# A nanobody against a cyanobacterial DUF29 protein

The target is a DUF29 domain-containing protein from Cyanobacteriota, and the sequence used here may cover just one domain of it. The binding site is mostly helical. It takes in the target's stretch from A82 to I98, along with R52 and K55 and the acidic loop D144, E145 and D146.

Target sequence: MQLPFQSNLKELYEIDDYLWVERTIDLLKKKKFNELDLENLIEELEDLGRERKNKVESLLRQIIIHLLLLEYWSQEYQDNAAHWQAEITEFRFQSNGILTKNLQNYLASKIELIYQNSVKYTKRKTNLNSFPKKCPYTLEQLLDEDWFPIK

The binder is a 125-residue nanobody (VHH).

Starting sequence: QVQLQESGGGLVQPGGSLRLSCAASGFDTWFSRLGWFRQAPGKEREFVAASYFNNTRPNYADSVKGRFTISTDNAKNTVYLQMNSLNSGDTAVYYCAAYLPRPINPLDGGDNIYWGQGTQVTVSS

Predicted structure:
């Protein structure tokens, strides 16, 4: 009664993708590369890469938005600054949890676009119009859990 | 199920030392960022220290730099915070945090950050 479990990793992918992952990992650990479901494995890895780019962009956008609130929304500063700083550090912790050198290079290439999208949101949220035209933060500053603008 | 269990908190005199431990279970060595946060009464939770797995690039809050050291023991899935030269400003509940780049269930789109229950550190004469 073992025949249903012997051979069909592709069929398992459609039925129980959690078990498919476990079996795929076991094959990789045992170096049984010719038994891999290569087509689905490659597709899952490509999707994972795309998902990670989207996630880290979203996190960086949140960091930039909150830094802009912290620096420029003076009416709300006294009531909210500690909360914004707490959120920034937690977003940074998550960002650093995802980050690889490839994602770092990707973010560096996109920082100005992410900044402009962040400013668009922040203008609408605050009704302020006087934000820097170019991103005033380096990627290193954005990702440093301990860095905040000097007041 | 991911679990983070802190231990090592307690009462200590100013200038004293404590070592906090965070035992992690329910995941392997694939997570990429480990950290310690703390929260004093009436304050927001604040960053204390973080490192990368195995060959760490540690980062520390300025208020603890030079006094606290984060480290990991990969064989035991444990992260430590060595706290030296403690002062009253260090009194807080200390939380272990872990960010896993993939959920335990790879098809679950849920949160990737996990927190321990906290351990109380009290610095008093």
């Amino acid at each position: 009664m073992q025949l249903p479990f012997q051979s069909n990793l592709k069929e398992l992918y459609e039925i129980d993708d959690y078990l498919w992952v476990e079996r795929t990992i076991d094959l990789l650990k045992k170096k049984k590369f010719n038994e891999l479901d290569l087509e689905n494995l490659i597709e899952e890895l490509e999707d994972l890469g795309r998902e990670r780019k989207n996630k880290v962009e979203s996190l960086l956008r949140q960091i930039i938005i909150h830094l802009l609130l912290l620096e420029y929304w003076s009416q709300e500063y006294q009531d909210n600054a500690a909360h914004w700083q707490a959120e920034i550090t937690e977003f940074r912790f998550q960002s650093n949890g995802i980050l690889t050198k490839n994602l770092q290079n990707y973010l560096a290439s996109k920082i100005e676009l992410i900044y402009q999208n962040s400013v668009k949101y922040t203008k609408r949220k605050t009704n302020l119009n006087s934000f820097p035209k170019k991103c005033p933060y380096t990627l290193e500053q954005l990702l440093d859990e301990d860095w905040f603008p000097i007041k | 199920q991911v679990q983070l269990q802190e231990s090592g908190g307690g009462l200590v005199q100013p200038g004293g030392s404590l070592r906090l431990s965070c035992a992690a279970s329910g995941f392997d060595t694939w997570f990429s960022r480990l950290g310690w946060f703390r929260q004093a009464p009436g304050k927001e939770r604040e960053f204390v220290a973080a490192s990368y797995f195995n060959n760490t690039r540690p980062n520390y809050a300025d208020s603890v730099k030079g006094r606290f050291t984060i480290s990991t023991d990969n064989a035991k899935n444990t992260v430590y915070l060595q706290m030296n030269s403690l002062n009253s400003g260090d009194t807080a509940v200390y939380y272990c945090a872990a960010y896993l780049p993939r959920p335990i269930n790879p098809l679950d789109g849920g949160d990737n950050i996990y927190w321990g229950q906290g351990t109380q550190v009290t610095v008093s004469s």

Residues are numbered sequentially along each chain, without an antibody numbering scheme. All structures, and all verdicts on whether binding rises, falls or holds, come from computation rather than measurement. Each design makes one mutation in the binder and is compared with the current lead, which at first is the starting sequence.

## CDR2 and the surface from F93 to the acidic loop

Y52V shortens a CDR2 tyrosine that rests against the target's N96. Relative to the current lead, predicted binding is essentially unchanged, and the mutation is not kept. The valine has no lasting contact with the target. Elsewhere, the binder's R33 gains a hydrogen bond to the backbone of target F93 and its F53 meets target G97, while its N59 loses a hydrogen bond to target D144. These shifts may cancel, and the tyrosine ring seems dispensable.

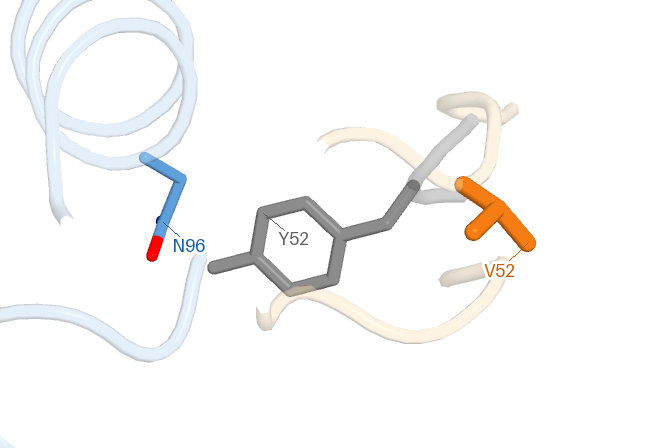
Close-up of Y52V beside target N96, with the old side chain in gray, the new one in orange and target residues in blue. The close-ups each come from a single predicted structure, whose polar contacts are dashed; the description keeps to bonds found in a majority of the models.

N59L replaces the CDR2 asparagine that hydrogen-bonds to the target's D144 and E145. Set against the current lead, this variant is predicted to bind far more weakly. It cannot be placed reliably on the target, so its contacts are unknown. Leucine is close to asparagine in size but offers no hydrogen bonds, and it probably leaves the acidic loop without a polar partner.

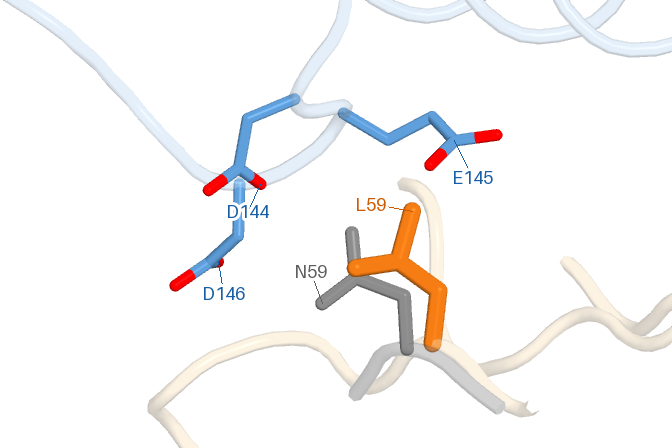
N59L laid onto the earlier design's pose, with target D144, E145 and D146.

A50W puts tryptophan in place of a CDR2 alanine that sits against the target's F93. As modeled, it appears to impair binding severely. No trustworthy complex emerges. A methyl group already reaches F93 from here, so an indole likely has no room.

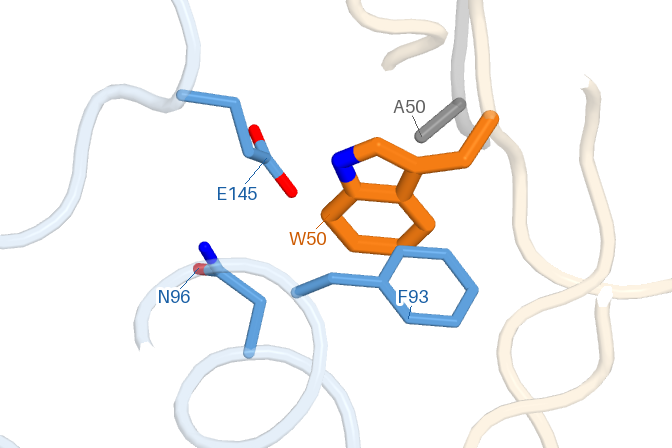
A50W overlaid on the earlier design's pose, near target F93, N96 and E145.

N59Y returns to the asparagine that bonds with target D144 and E145. Compared with the current lead, predicted binding deteriorates. The binding mode is again uncertain. Tyrosine can donate a hydrogen bond, which may be why it fares less badly than leucine, but its hydroxyl lies much farther from the backbone than the amide does. Both results suggest a need for a short polar side chain.

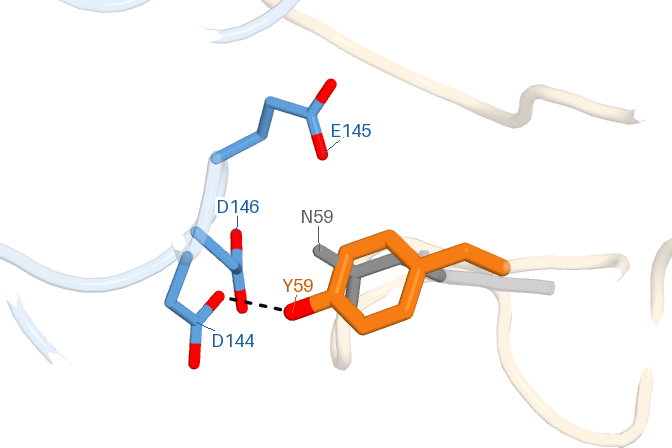
Close-up of N59Y with target D144, E145 and D146.

## CDR1 and CDR3 along the helical face

A98P changes an alanine at the base of CDR3 that only grazes the target's F93. The variant is expected to bind much more weakly than the current lead. Its position on the target is unresolved. Proline removes a backbone NH and restricts the chain, which could distort the strand carrying the binder's A97 and Y99, both in contact with F93.

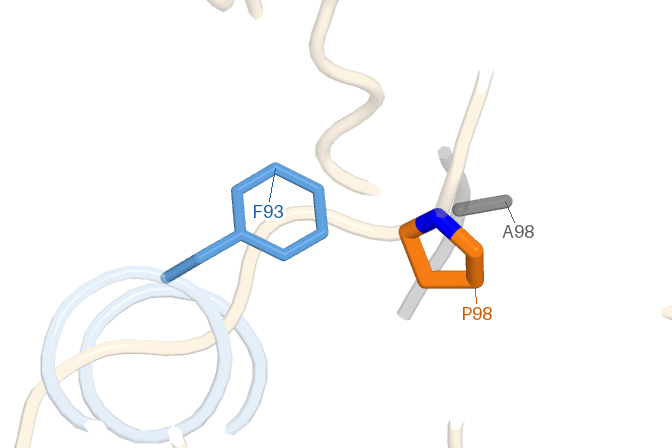
A98P placed on the earlier design's pose, next to target F93.

G35M adds a side chain to a CDR1 glycine that lies at the edge of contact with target F93. In the model, this sharply impairs binding. The variant finds no dependable placement. As with A50W, a plausible explanation is that the small residue leaves space for the target's phenyl ring and a larger one fills it.

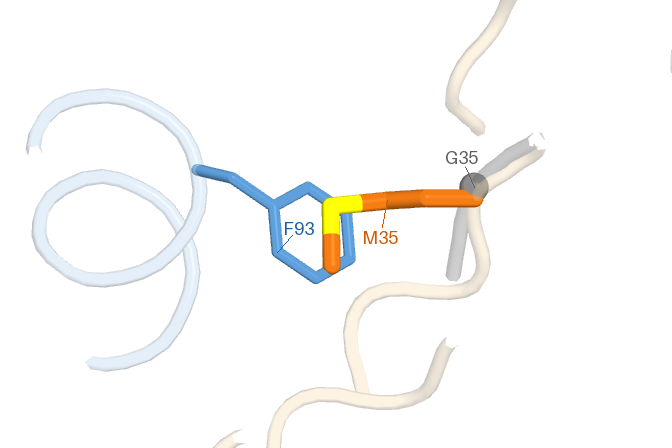
G35M superimposed on the earlier design's pose, with target F93.

R102K swaps a CDR3 arginine that leans on the target's L48 for lysine. Relative to the current lead, computed binding declines. The complex is too uncertain to read contacts from. Since the positive charge is retained, the difference may lie in arginine's longer reach or its broad, flat guanidinium group.

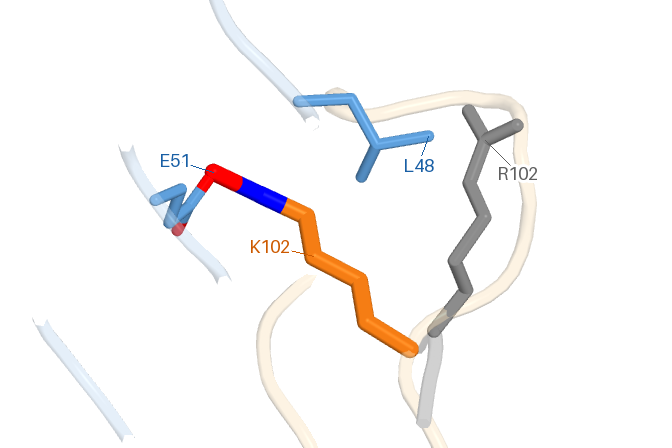
Close-up of R102K with target L48 and E51.

R33E reverses the charge of a CDR1 arginine that lies across the target's F93, N96 and G97 and forms a salt bridge with E145. This variant is predicted to bind far more weakly than the current lead. No convincing arrangement is found. Glutamate would probably be repelled by E145, and it is too short to cover the same surface.

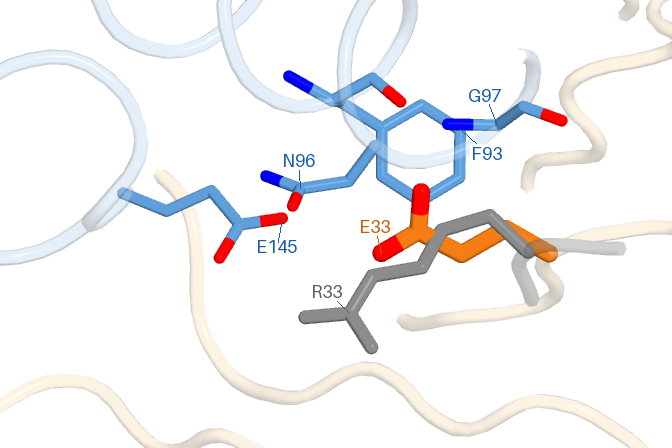
R33E laid onto the earlier design's pose, among target F93, N96, G97 and E145.

S32Y enlarges the neighboring CDR1 serine, which has no consistent contact with the target. The mutation appears to do major harm to modeled binding. The variant does not settle into a clear pose, and the contacts do not explain the loss. A bulky ring might crowd the interface or reshape the loop that holds R33.

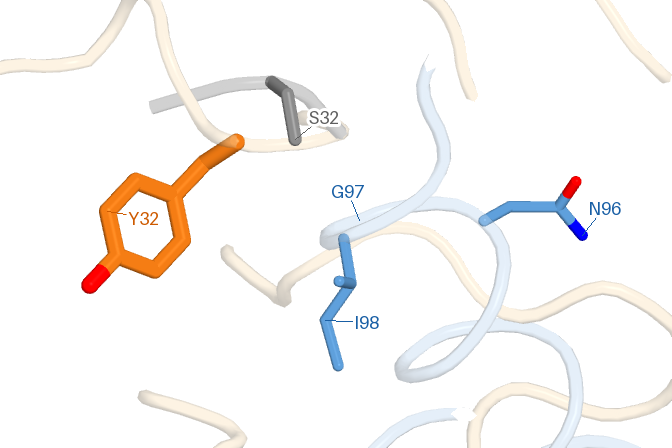
S32Y overlaid on the earlier design's pose, with target N96, G97 and I98.

## The rim of the interface

L107Y changes a CDR3 leucine that touches the target's D17. Against the current lead, predicted binding improves, and this design becomes the lead. The tyrosine itself makes no persistent target contact, but the binder's R102 gains a salt bridge with target E51. The benefit may therefore be indirect, through a change in how CDR3 sits. Removing a purely hydrophobic group from beside an aspartate could also help.

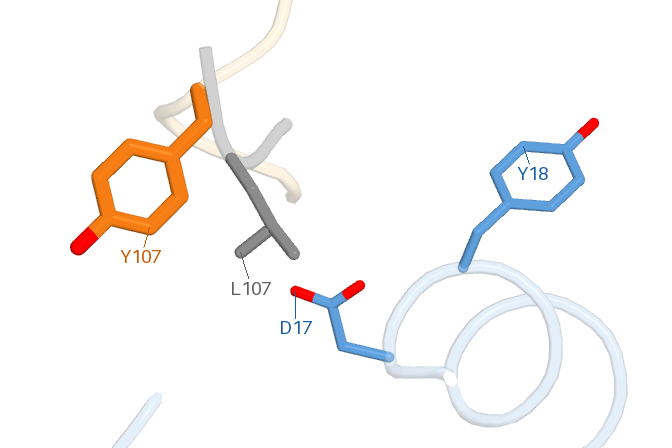
Close-up of L107Y with target D17 and Y18.

Y52M revisits the CDR2 tyrosine, which in the current lead hydrogen-bonds to the backbone of target N96. The variant is predicted to bind more tightly and takes over as the lead, now carrying both L107Y and Y52M. Methionine only brushes the target's N96 and G97. However, the binder's R57 now hydrogen-bonds to both the backbone and side chain of N96, and its F37 reaches target T89. A flexible side chain may let R57 move in. Valine gave no such gain, albeit without L107Y, so removing the ring may not be enough by itself.

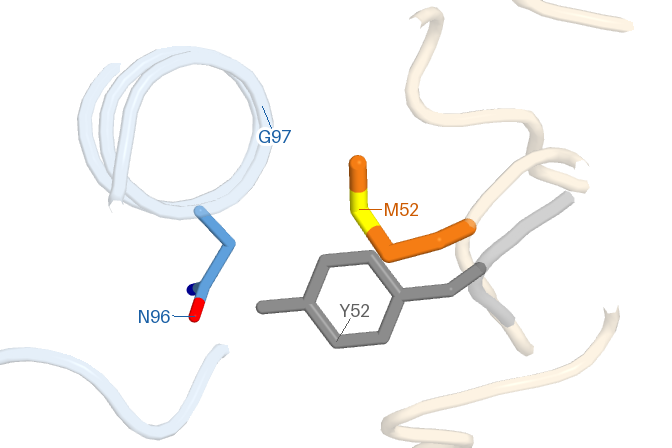
Close-up of Y52M with target N96 and G97.

F31D replaces a CDR1 phenylalanine that makes only glancing contact with target G97. As modeled, it weakens binding and is dropped. The aspartate skims G97 just as lightly. The binder's R45 gains a salt bridge with target E90, while its F37 loses contact with T89 and its D111 loses a salt bridge with K55. The cause is unclear, though the phenyl ring may help support CDR1.

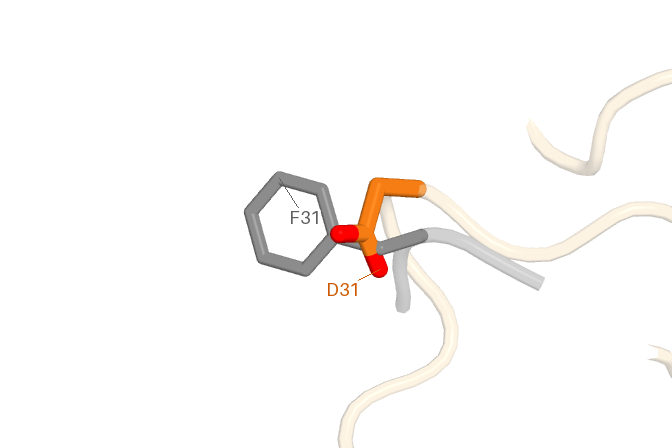
Close-up of F31D, with no target residue near enough to be drawn.

D111S removes the CDR3 aspartate that pairs with the target's K55 in the current lead. Predicted binding stays about the same, so the lead does not change. Serine makes no regular contact with the target. The salt bridge evidently adds little in the model, perhaps because water competes well for exposed charges, and its loss alone is unlikely to explain the F31D result.

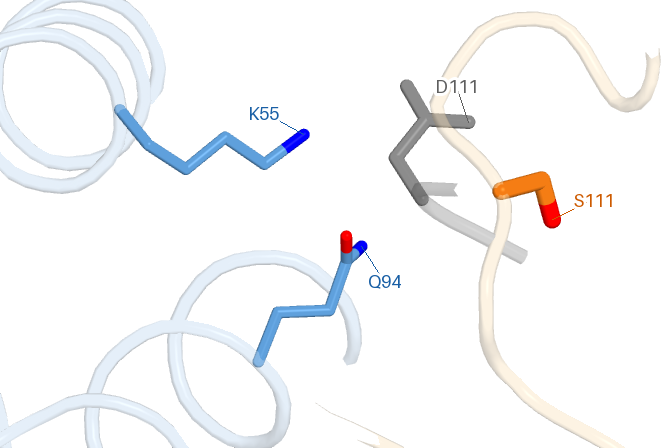
Close-up of D111S with target K55 and Q94.

## The patch from F93 to I98

R33N puts a short, neutral amide in place of the arginine that spans target F93, N96 and G97 and pairs with E145. Next to the current lead, the variant is expected to bind far more weakly. Its placement is unreliable. Asparagine brings no repelling charge, so together with R33E this suggests that the position depends on arginine's length, its positive charge or both.

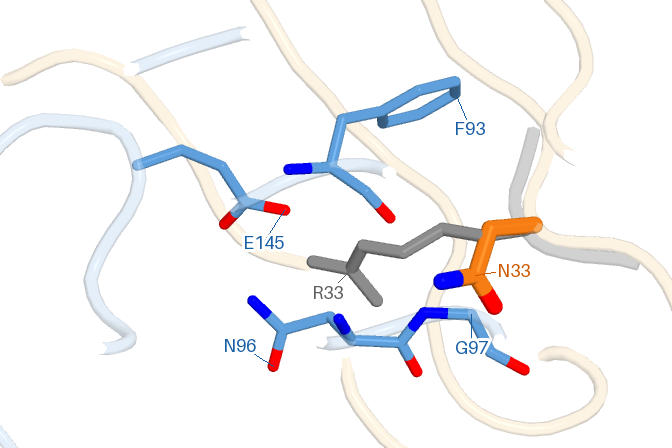
R33N set on the earlier design's pose, with target F93, N96, G97 and E145.

Y99I changes the CDR3 tyrosine that covers the target's F93, Q94, G97 and I98. In the model, it greatly impairs binding. Isoleucine still meets F93, Q94 and G97 but no longer reaches I98. Hydrophobicity alone seems insufficient here, probably because a short, branched side chain cannot match the reach and flat face of the ring.

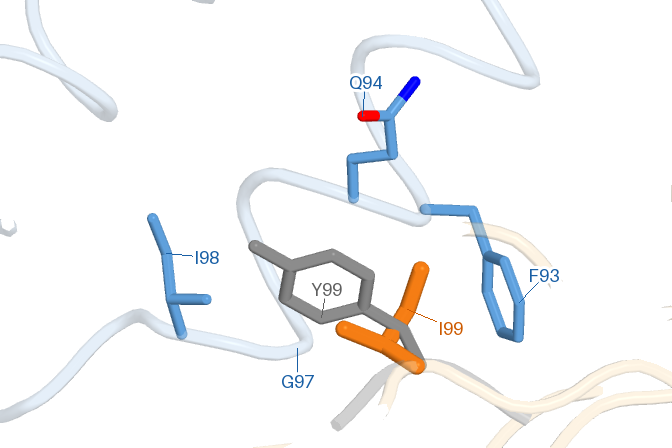
Y99I with the old binder laid onto the new pose, showing target F93, Q94, G97 and I98.

## The resulting complex

The best design overall carries L107Y and Y52M. It is predicted to bind far better than the starting nanobody, and its modeled interface is moderately confident.

Final sequence: QVQLQESGGGLVQPGGSLRLSCAASGFDTWFSRLGWFRQAPGKEREFVAASMFNNTRPNYADSVKGRFTISTDNAKNTVYLQMNSLNSGDTAVYYCAAYLPRPINPYDGGDNIYWGQGTQVTVSS

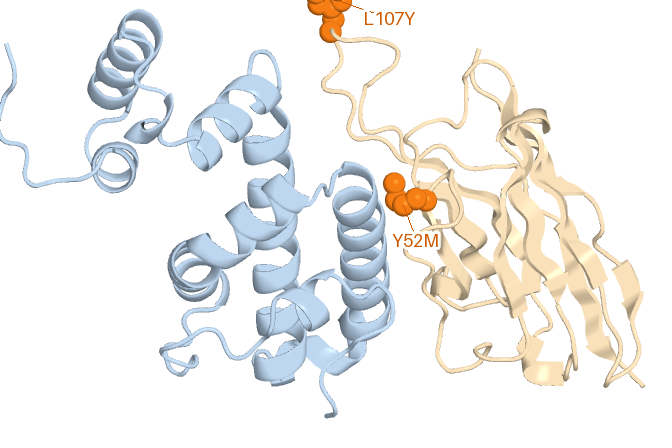
The whole final complex, with the target in pale blue, the binder in pale orange and the side chains that differ from the start as orange spheres.

## What this target wants from a binder

The predictions favor an interface centered on the target's F93, surrounded by the binder's R33, F37, A50, A97, Y99 and I113. They favor small residues at binder positions 35 and 50 and an aromatic side chain at 99 that reaches target I98. For the acidic loop, they favor a long, positive side chain at 33 and a short hydrogen-bond donor at 59.

At the rim, the models prefer methionine at 52, with R57 bonding to target N96, and tyrosine at 107, although both seem to act indirectly. Arginine is preferred to lysine at 102, even though it ends up near the target's like-charged R52. The salt bridge from binder D111 appears optional.

The predictions argue against bulk at binder positions 32, 35 and 50, proline at 98, aspartate at 31, and giving up R33, N59 or Y99. Several of these positions hardly touch the target, so sparse contact is a poor guide to which residues are free to change.